# Reading a nanobody interface on a Brevundimonas helix-turn-helix regulator

A phenylalanine near the target's C-terminus is the landmark of this site, an aromatic ring on a helix it shares with aliphatic and charged side chains. The target is a helix-turn-helix transcriptional regulator from Brevundimonas, possibly just one domain of it, and the binder is a nanobody (VHH). Nothing here is measured: every structure and outcome is a computed prediction.

Target: MDVSALRQELGLSLGEFAAKVGLTSRGHMSEIERGLTQPSVRVAIEIEKLSAGRLPAASLNDDVALIEKFRGLQ

Starting binder: QVQLQESGGGLVQAGGSLRLSCAKSGRGFGAILAGWFRQAPGKEREFVAAIIISNGNTNYADSVKGRFTILRDKGMNTAYLQMNSLEPEDTAVYYCAALFTDPESGEPSLFWGQGTQVTVSS

The predicted pose of the binder on its target:
């Protein structure tokens, strides 16, 4: 599953989806869907929540992935 | 080799504050991420906070959100942990940890400090 597929599943326009995940810019949301830029940590977490965990924030944002690896260290 | 050393621990009354520091010695690689873990007696070591050195992005354990703040060191080597509104449940040995880029492999290498005791009395 990718971000575009999630938006289509939810039946949301680009602007509606942006608002739900805390973005003010349709253009920024479009760049994220196209893989041109990564969402911020905050936005990545909101996308994960909307997907009920099917789109992990760590798969969307490299800092989240790194922090999760770090949190799991003994 | 890189070594980390914590300081700033001690005994404090509930509601009080402490700031933990993490000093790095040895020739430095670029720090990627720094953070803090803690281990209370009889419990597993748990994550407290982390910060990405390049951009300042932070993450906190739920139990410390709003009370603890992780801050980058001025030199971008390590991180401070500002602990406010301390509770007896915060009593633990606190460990600094950091990921540095291994110059030979290009992979992150993890380093731990020796720990500093924080005791919060009621």
């Amino acid at each position: 599953m990718d971000v575009s597929a999630l938006r289509q599943e939810l039946g949301l326009s680009l602007g509606e989806f942006a608002a739900k995940v805390g973005l003010t810019s349709r253009g920024h949301m479009s760049e994220i869907e196209r893989g041109l830029t990564q969402p911020s940590v905050r936005v990545a977490i909101e996308i994960e929540k909307l997907s009920a965990g099917r789109l992990p924030a760590a798969s969307l944002n490299d800092d989240v992935a790194l922090i999760e690896k770090f949190r799991g260290l003994q | 080799q890189v070594q980390l050393q914590e300081s700033g621990g001690g005994l404090v009354q509930a509601g009080g504050s402490l700031r933990l520091s993490c000093a790095k010695s040895g020739r430095g690689f670029g720090a990627i991420l720094a953070g803090w873990f803690r281990q209370a007696p009889g419990k597993e070591r748990e994550f407290v906070a982390a910060i990405i050195i390049s951009n300042g992005n932070t993450n906190y354990a739920d139990s410390v959100k709003g009370r603890f703040t992780i801050l980058r060191d001025k030199g971008m080597n390590t991180a401070y942990l500002q602990m406010n509104s301390l509770e007896p449940e915060d009593t633990a040995v606190y460990y600094c940890a950091a990921l540095f880029t291994d110059p030979e492999s290009g992979e992150p290498s993890l380093f731990w400090g020796q720990g500093t005791q924080v005791t919060v009395s009621s």

Numbering is sequential along each chain and follows no antibody scheme. The target helix presents Asp63, Leu66, Ile67, Phe70 and Arg71, with Leu73 and Gln74 in the loop beyond and Val41 nearby. Each step makes substitutions in the parent, meaning the best binder so far.

## Step 1: position 55

Serine goes in place of Asn55, a CDR2 residue that hydrogen-bonds to target Asp63. Carrying this substitution, the binder is probably much stronger, and it becomes the parent.

Ser55 keeps the bond through its hydroxyl. The backbone of binder Tyr60 gains a hydrogen bond to target Arg71, while binder Phe37 loses contact with that arginine. The binder may be seating slightly differently, but the contacts hardly explain so large a gain.

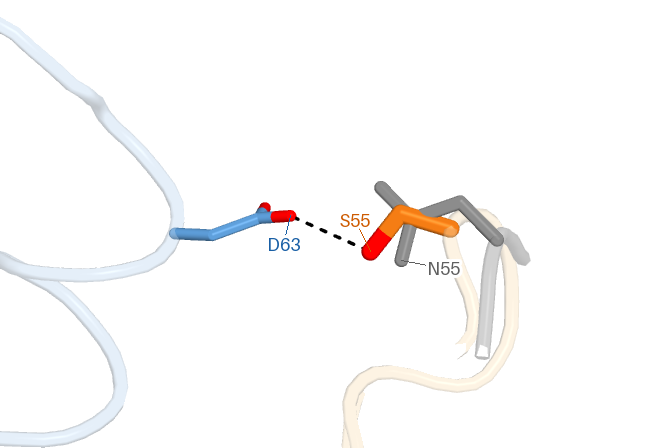
Serine in place of Asn55 beside target Asp63, with the old side chain gray, the new one orange and target residues blue. Throughout, dashed lines are the polar contacts of just the one model drawn; only those that persist from model to model count as bonds in the text.

## Step 2: positions 32, 50 and 57

CDR1 takes leucine in place of Ile32, which grazes target Leu66. CDR2 takes glutamate in place of Ala50, which rests on target Phe70, and leucine in place of Asn57, which touches target Val41 and hydrogen-bonds to Asp63. Taken together, these appear to disfavor binding, so the parent stays.

Leu32 packs against target Leu66, and Glu50 adds contact with Ile67 and a salt bridge to Arg71. Binder Leu99 and Pro108 also gain packing, while Phe37 and Asn59 lose some. Leu57 still touches Val41 but has no side-chain donor, and Ser55 lets go of Asp63 too. Leaving that carboxylate without these partners may outweigh the gains.

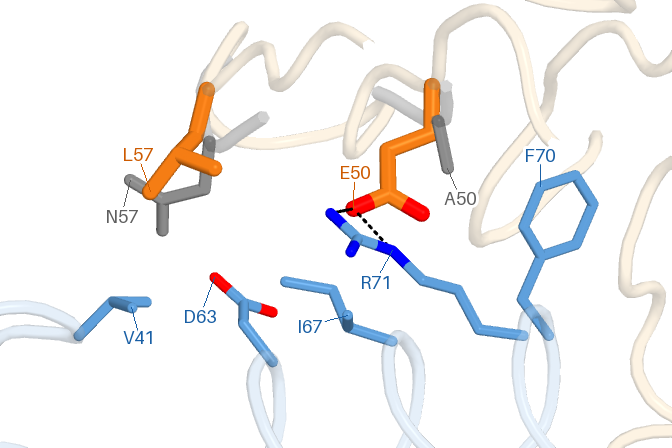
Glutamate at 50 and leucine at 57, with target Val41, Asp63, Ile67, Phe70 and Arg71.

## Step 3: positions 35, 55 and 57

Valine goes in place of CDR1's Gly35, which brushes target Phe70, and glycines in place of Ser55 and Asn57, both hydrogen-bonded to target Asp63. Placed in the parent, this set shifts predicted binding very unfavorably and is dropped.

No reliable complex emerges, so there are no new contacts to read. The glycines remove the side-chain donors, and valine may crowd the target's ring. Either could be responsible.

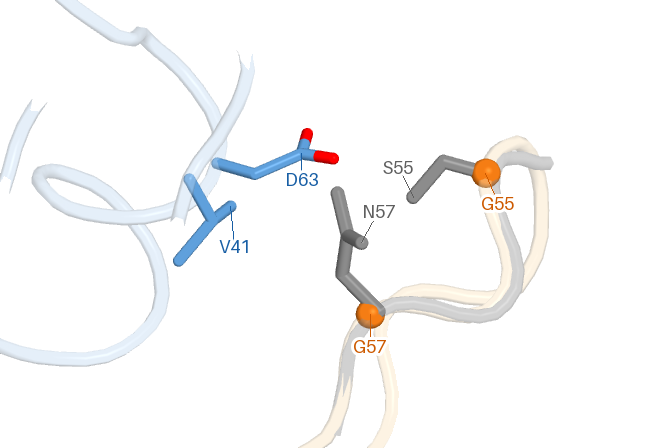
Glycines at 55 and 57, laid onto the parent's pose beside target Val41 and Asp63.

## Step 4: positions 35, 55 and 58

Here we have lysine in place of Gly35, next to target Phe70, glutamate in place of Ser55, a partner of target Asp63, and phenylalanine in place of CDR2's Thr58, which skims target Ile67. The variant's engagement with the target likely fades sharply, and the parent stands.

Its placement is too uncertain to interpret. Glu55 would face another acid and Lys35 would push a charge toward the ring, but neither is tested alone.

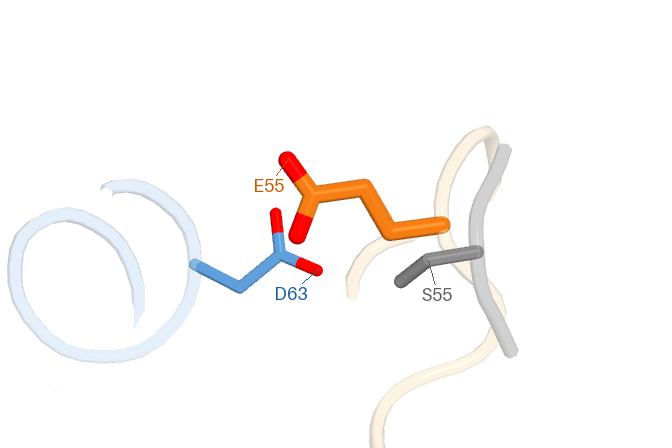
Glutamate at 55, laid onto the parent's pose beside target Asp63.

## Step 5: positions 33, 58 and 97

Glutamine goes in place of CDR1's Leu33, which lies against target Leu66, Ile67 and Phe70. With it come phenylalanine in place of Thr58, at the edge of target Ile67, and tyrosine in place of CDR3's Ala97, which touches target Phe70. So here's the deal: this variant is predicted to bind far worse, and nothing carries forward.

It has no convincing binding mode. An amide is a plausible misfit on that greasy patch, though the added rings could also interfere.

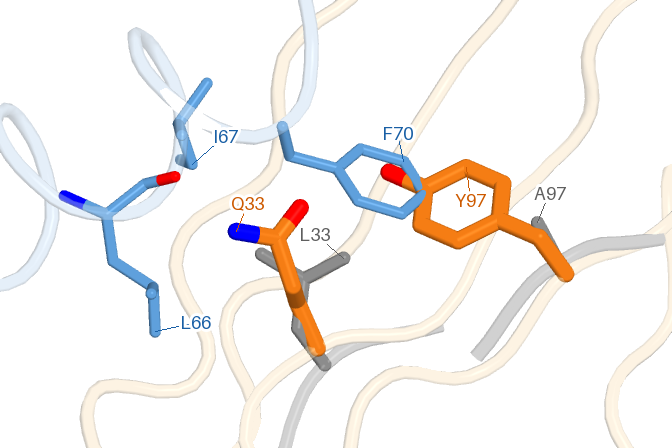
Glutamine at 33 and tyrosine at 97, laid onto the parent's pose with target Leu66, Ile67 and Phe70.

## Step 6: positions 55, 97 and 110

Histidine goes in place of Ser55, bonded to target Asp63. CDR3 gets leucine in place of Ala97, on target Phe70, and tyrosine in place of Leu110, on target Leu73. In predicted binding, this set roughly matches the parent, which is retained.

His55 both hydrogen-bonds to and packs against Asp63, so a larger donor seems acceptable. Leu97 and Tyr110 each touch target Phe70 and Leu73, but the extra contact brings no net benefit.

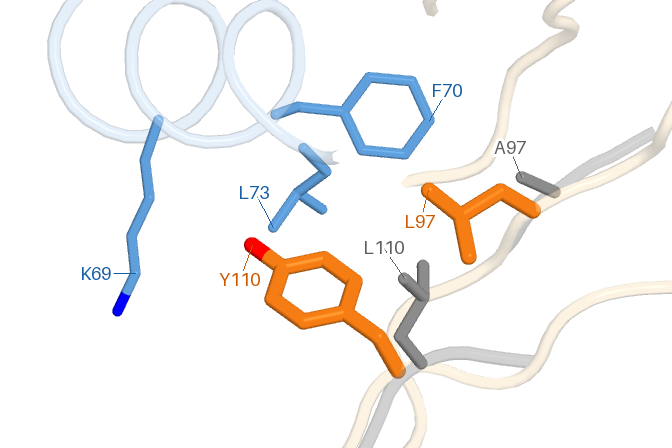
Leucine at 97 and tyrosine at 110, with target Lys69, Phe70 and Leu73.

## Step 7: positions 33, 100 and 105

Isoleucine goes in place of Leu33, which covers target Leu66, Ile67 and Phe70. CDR3 takes valine in place of Phe100 and threonine in place of Ser105, neither in regular contact with the target. Carrying these, the binder is probably no different in strength, so the parent stays.

Ile33 covers the same patch, as you might expect of an isomer, and the other two stay clear. Binder Tyr60 loses its backbone bond to target Arg71 at no evident cost, which weakens that bond as an explanation for step 1.

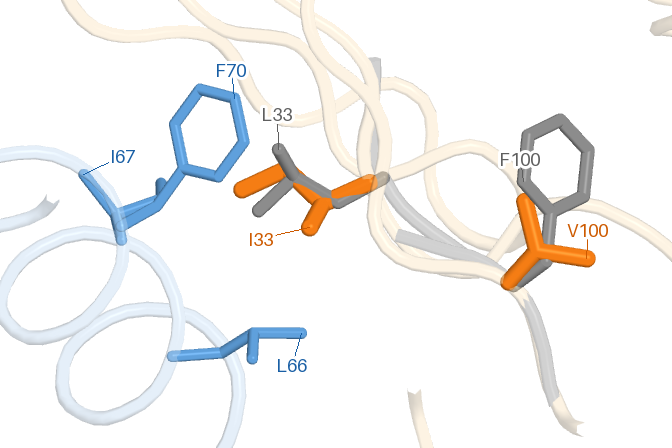
Isoleucine at 33 and valine at 100, with target Leu66, Ile67 and Phe70.

## Step 8: positions 35, 52 and 99

Leucine goes in place of Gly35, beside target Phe70, and valine in place of CDR2's Ile52, which packs against target Asp63, Leu66 and Ile67. CDR3 gets isoleucine in place of Leu99, now just grazing target Leu66. Together these appear to disfavor binding strongly, and they are discarded.

No trustworthy pose results. The other swaps are conservative, so I suspect position 35, where the target's ring may need the room glycine leaves.

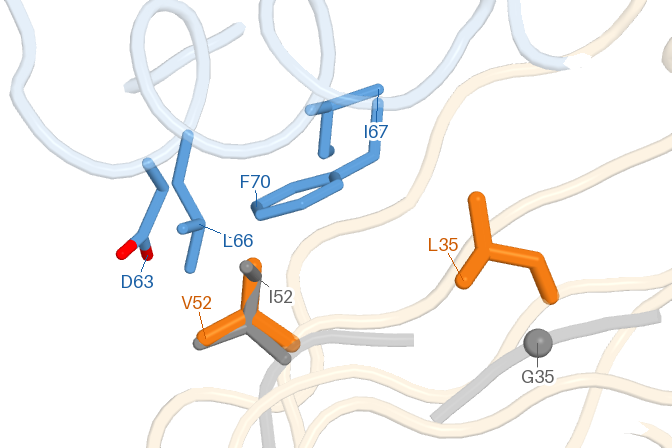
Leucine at 35 and valine at 52, laid onto the parent's pose with target Asp63, Leu66, Ile67 and Phe70.

## Step 9: positions 33, 99 and 103

Isoleucine again goes in place of Leu33, on target Leu66, Ile67 and Phe70. CDR3 takes glutamate in place of Leu99, lightly touching target Leu66, and serine in place of Pro103, which has no lasting contact. Placed in the parent, this set favorably shifts predicted binding, and all three carry forward.

Ile33 keeps target Ile67 and Phe70, while binder Ile32 now packs against Leu66. Glu99 just reaches target Lys69, and Ser103 stays away. Charge attraction may help, but no salt bridge appears and the credit cannot be divided.

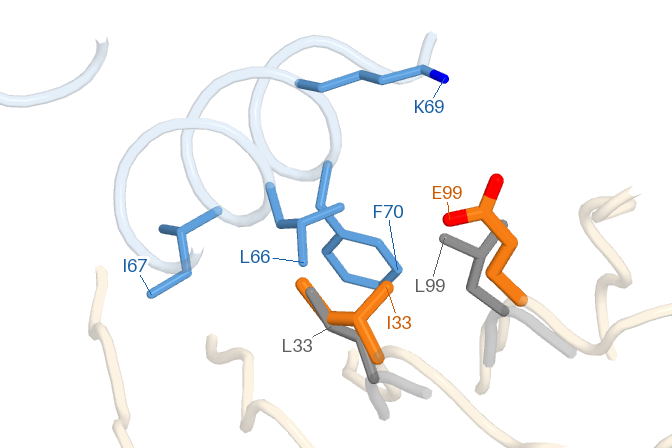
Isoleucine at 33 and glutamate at 99, with target Leu66, Ile67, Lys69 and Phe70.

## Step 10: positions 30, 52 and 110

Serine goes in place of CDR1's Gly30, which is off the interface. Valine goes in place of Ile52, against target Asp63, Leu66 and Ile67, and isoleucine in place of Leu110, against target Leu73. Engagement with the target likely intensifies, making this the new parent.

Val52 and Ile110 keep those contacts, Ser30 makes no steady one, and binder Ile33 regains target Leu66. A trimmer residue at 52 might let the helix settle closer, though that change isn't isolated. It does make Val52 an unlikely culprit in step 8.

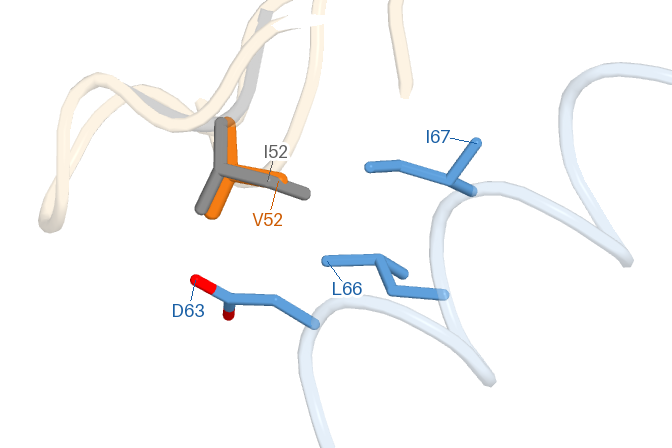
Valine in place of Ile52, with target Asp63, Leu66 and Ile67.

## Step 11: position 102

Asparagine goes in place of Asp102, a CDR3 residue without consistent target contact. The upshot is that the variant is predicted to bind about the same, so Asp102 stays.

Asn102 also sits clear of the target, presumably too far away for the lost charge to matter.

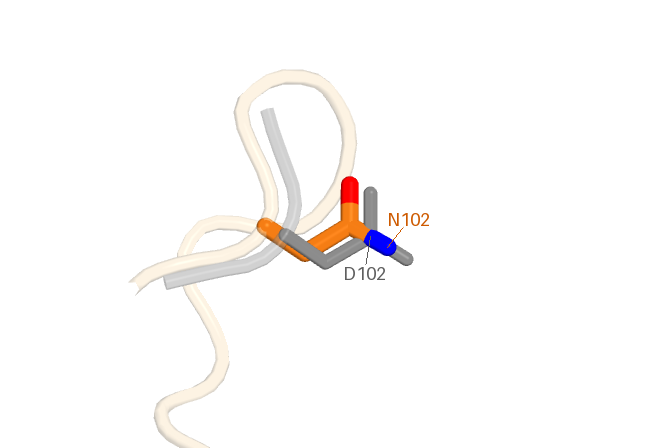
Asparagine in place of Asp102, with no target residue close enough to draw.

## Step 12: positions 53, 58 and 101

Tryptophan goes in place of CDR2's Ile53 and lysine in place of CDR3's Thr101, both off the interface, with isoleucine in place of Thr58, which skims target Ile67. The set's predicted standing is about level with the parent, and it is not kept.

None of the new residues holds a contact. Bulk and charge seem to count for little when they don't reach the target.

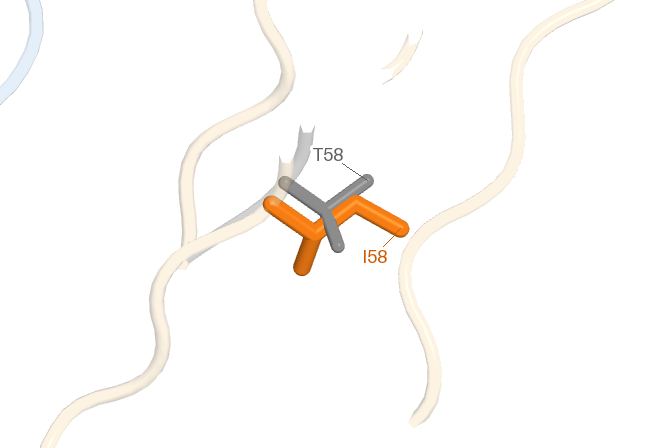
Isoleucine in place of Thr58, with no target residue within drawing range.

## Step 13: position 58

The only substitution is isoleucine in place of Thr58, at the edge of target Ile67. Carrying it, the binder is probably about as strong as the parent, which remains.

The faint contact disappears, suggesting that it contributes little.

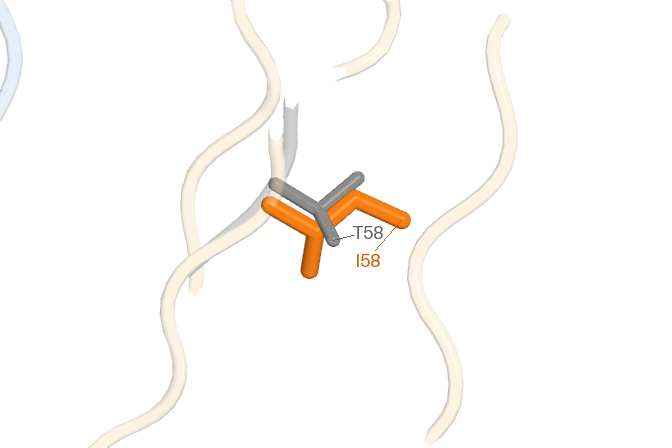
Isoleucine alone at 58, with no target residue near enough to show.

## Step 14: positions 33, 52 and 110

Arginine goes in place of Ile33, on target Leu66, Ile67 and Phe70. Threonine goes in place of Val52, on target Asp63, Leu66 and Ile67, and valine in place of Ile110, on target Leu73. The combination appears to disfavor binding heavily and is dropped.

No dependable complex forms in the model. Burying arginine's charge against hydrophobic residues is the leading suspect, although the other swaps also give up nonpolar surface.

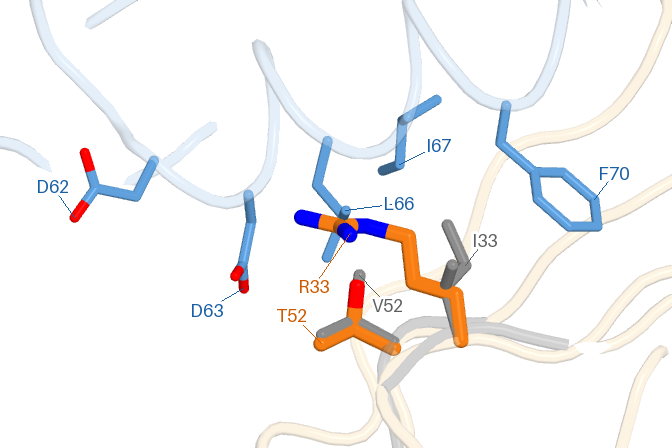
Arginine at 33 and threonine at 52, laid onto the parent's pose with target Asp62, Asp63, Leu66, Ile67 and Phe70.

## Step 15: positions 33, 35 and 57

Valine goes in place of Ile33, on the target's hydrophobic patch, and leucine in place of Gly35, beside target Phe70. Arginine goes in place of Asn57, which touches target Val41 and bonds to Asp63. In the parent, these shift predicted binding steeply downward, so none is kept.

The pose is unresolved. Arginine could in principle pair with Asp63, but its length may not fit, and filling position 35 is again suspect.

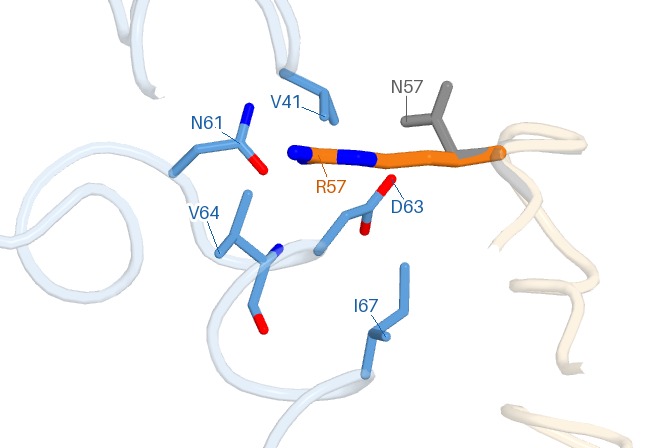
Arginine at 57, laid onto the parent's pose with target Val41, Asn61, Asp63, Val64 and Ile67.

## Step 16: position 33

Lysine goes in place of Ile33, which packs against target Leu66, Ile67 and Phe70. Engagement with the target likely fades drastically, and Ile33 stays.

This one substitution is enough to leave no credible pose. Lysine would probably have to shed water from its charged tip with only hydrocarbon to receive it, which fits the glutamine and arginine variants too.

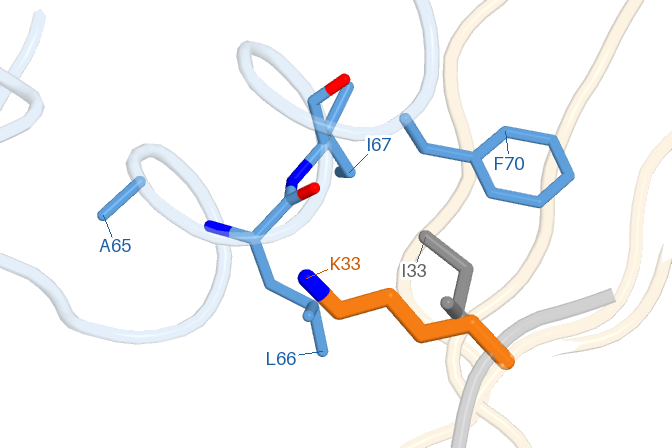
Lysine at 33, laid onto the parent's pose with target Ala65, Leu66, Ile67 and Phe70.

## Step 17: positions 100, 105 and 108

CDR3 takes leucine in place of Phe100, threonine in place of Ser105 and glutamate in place of Pro108, none of which holds a target contact. The bottom line is a variant predicted to bind about the same, so the parent stays.

Only Glu108 reaches the target, brushing Lys69, perhaps too loosely for the opposite charges to help.

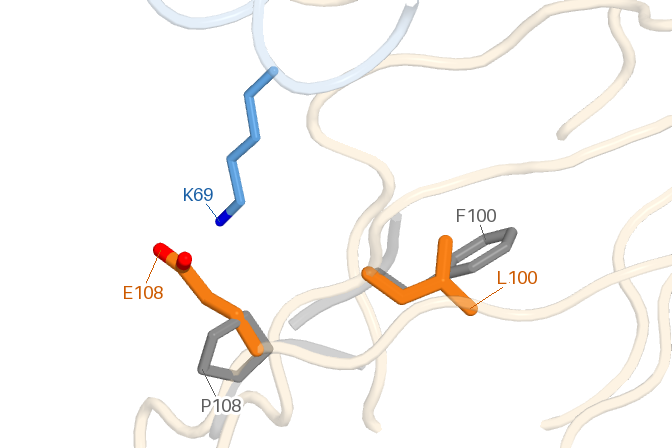
Leucine at 100 and glutamate at 108, with target Lys69.

## What this target wants

The best design comes from step 10 and carries Ser30, Ile33, Val52, Ser55, Glu99, Ser103 and Ile110. It is predicted to bind far better than the start, with moderate confidence in the modelled interface.

Final binder: QVQLQESGGGLVQAGGSLRLSCAKSGRGFSAIIAGWFRQAPGKEREFVAAIVISSGNTNYADSVKGRFTILRDKGMNTAYLQMNSLEPEDTAVYYCAAEFTDSESGEPSIFWGQGTQVTVSS

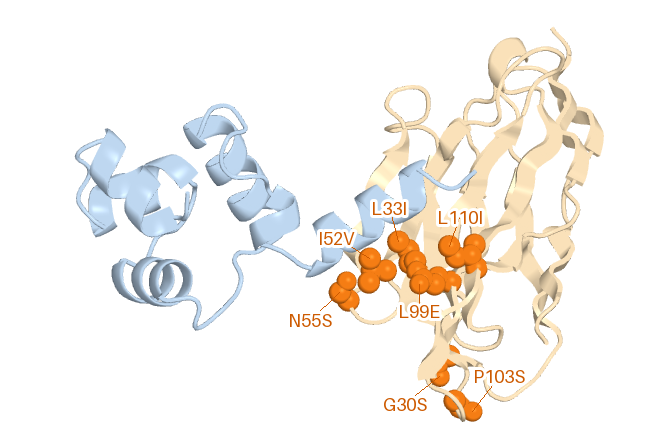
The final complex, with the target pale blue, the binder pale orange and side chains that differ from the start as orange spheres.

The predictions favor a hydrophobic cover over target Leu66, Ile67 and Phe70. That means isoleucine or leucine at binder position 33, supported by Ile32 and Val52, with binder Phe37, Phe47, Ala50 and Ala97 around the ring. Binder Ile110, Phe37 and Trp112 extend the cover to target Leu73.

At the polar edges, the predictions favor hydrogen-bond donors facing target Asp63, here binder Ser55 and Asn57, while binder Asn59 bonds to target Arg71. Serine in place of Asn55 is the only predicted gain traced to a single substitution. Binder positions 53, 100 to 103 and 105 look permissive.

Above all, the predictions argue against charged or polar side chains at binder position 33. They also suggest keeping Gly35 and avoiding the loss of donors, or the addition of an acid, opposite target Asp63, though those warnings rest on combined substitutions.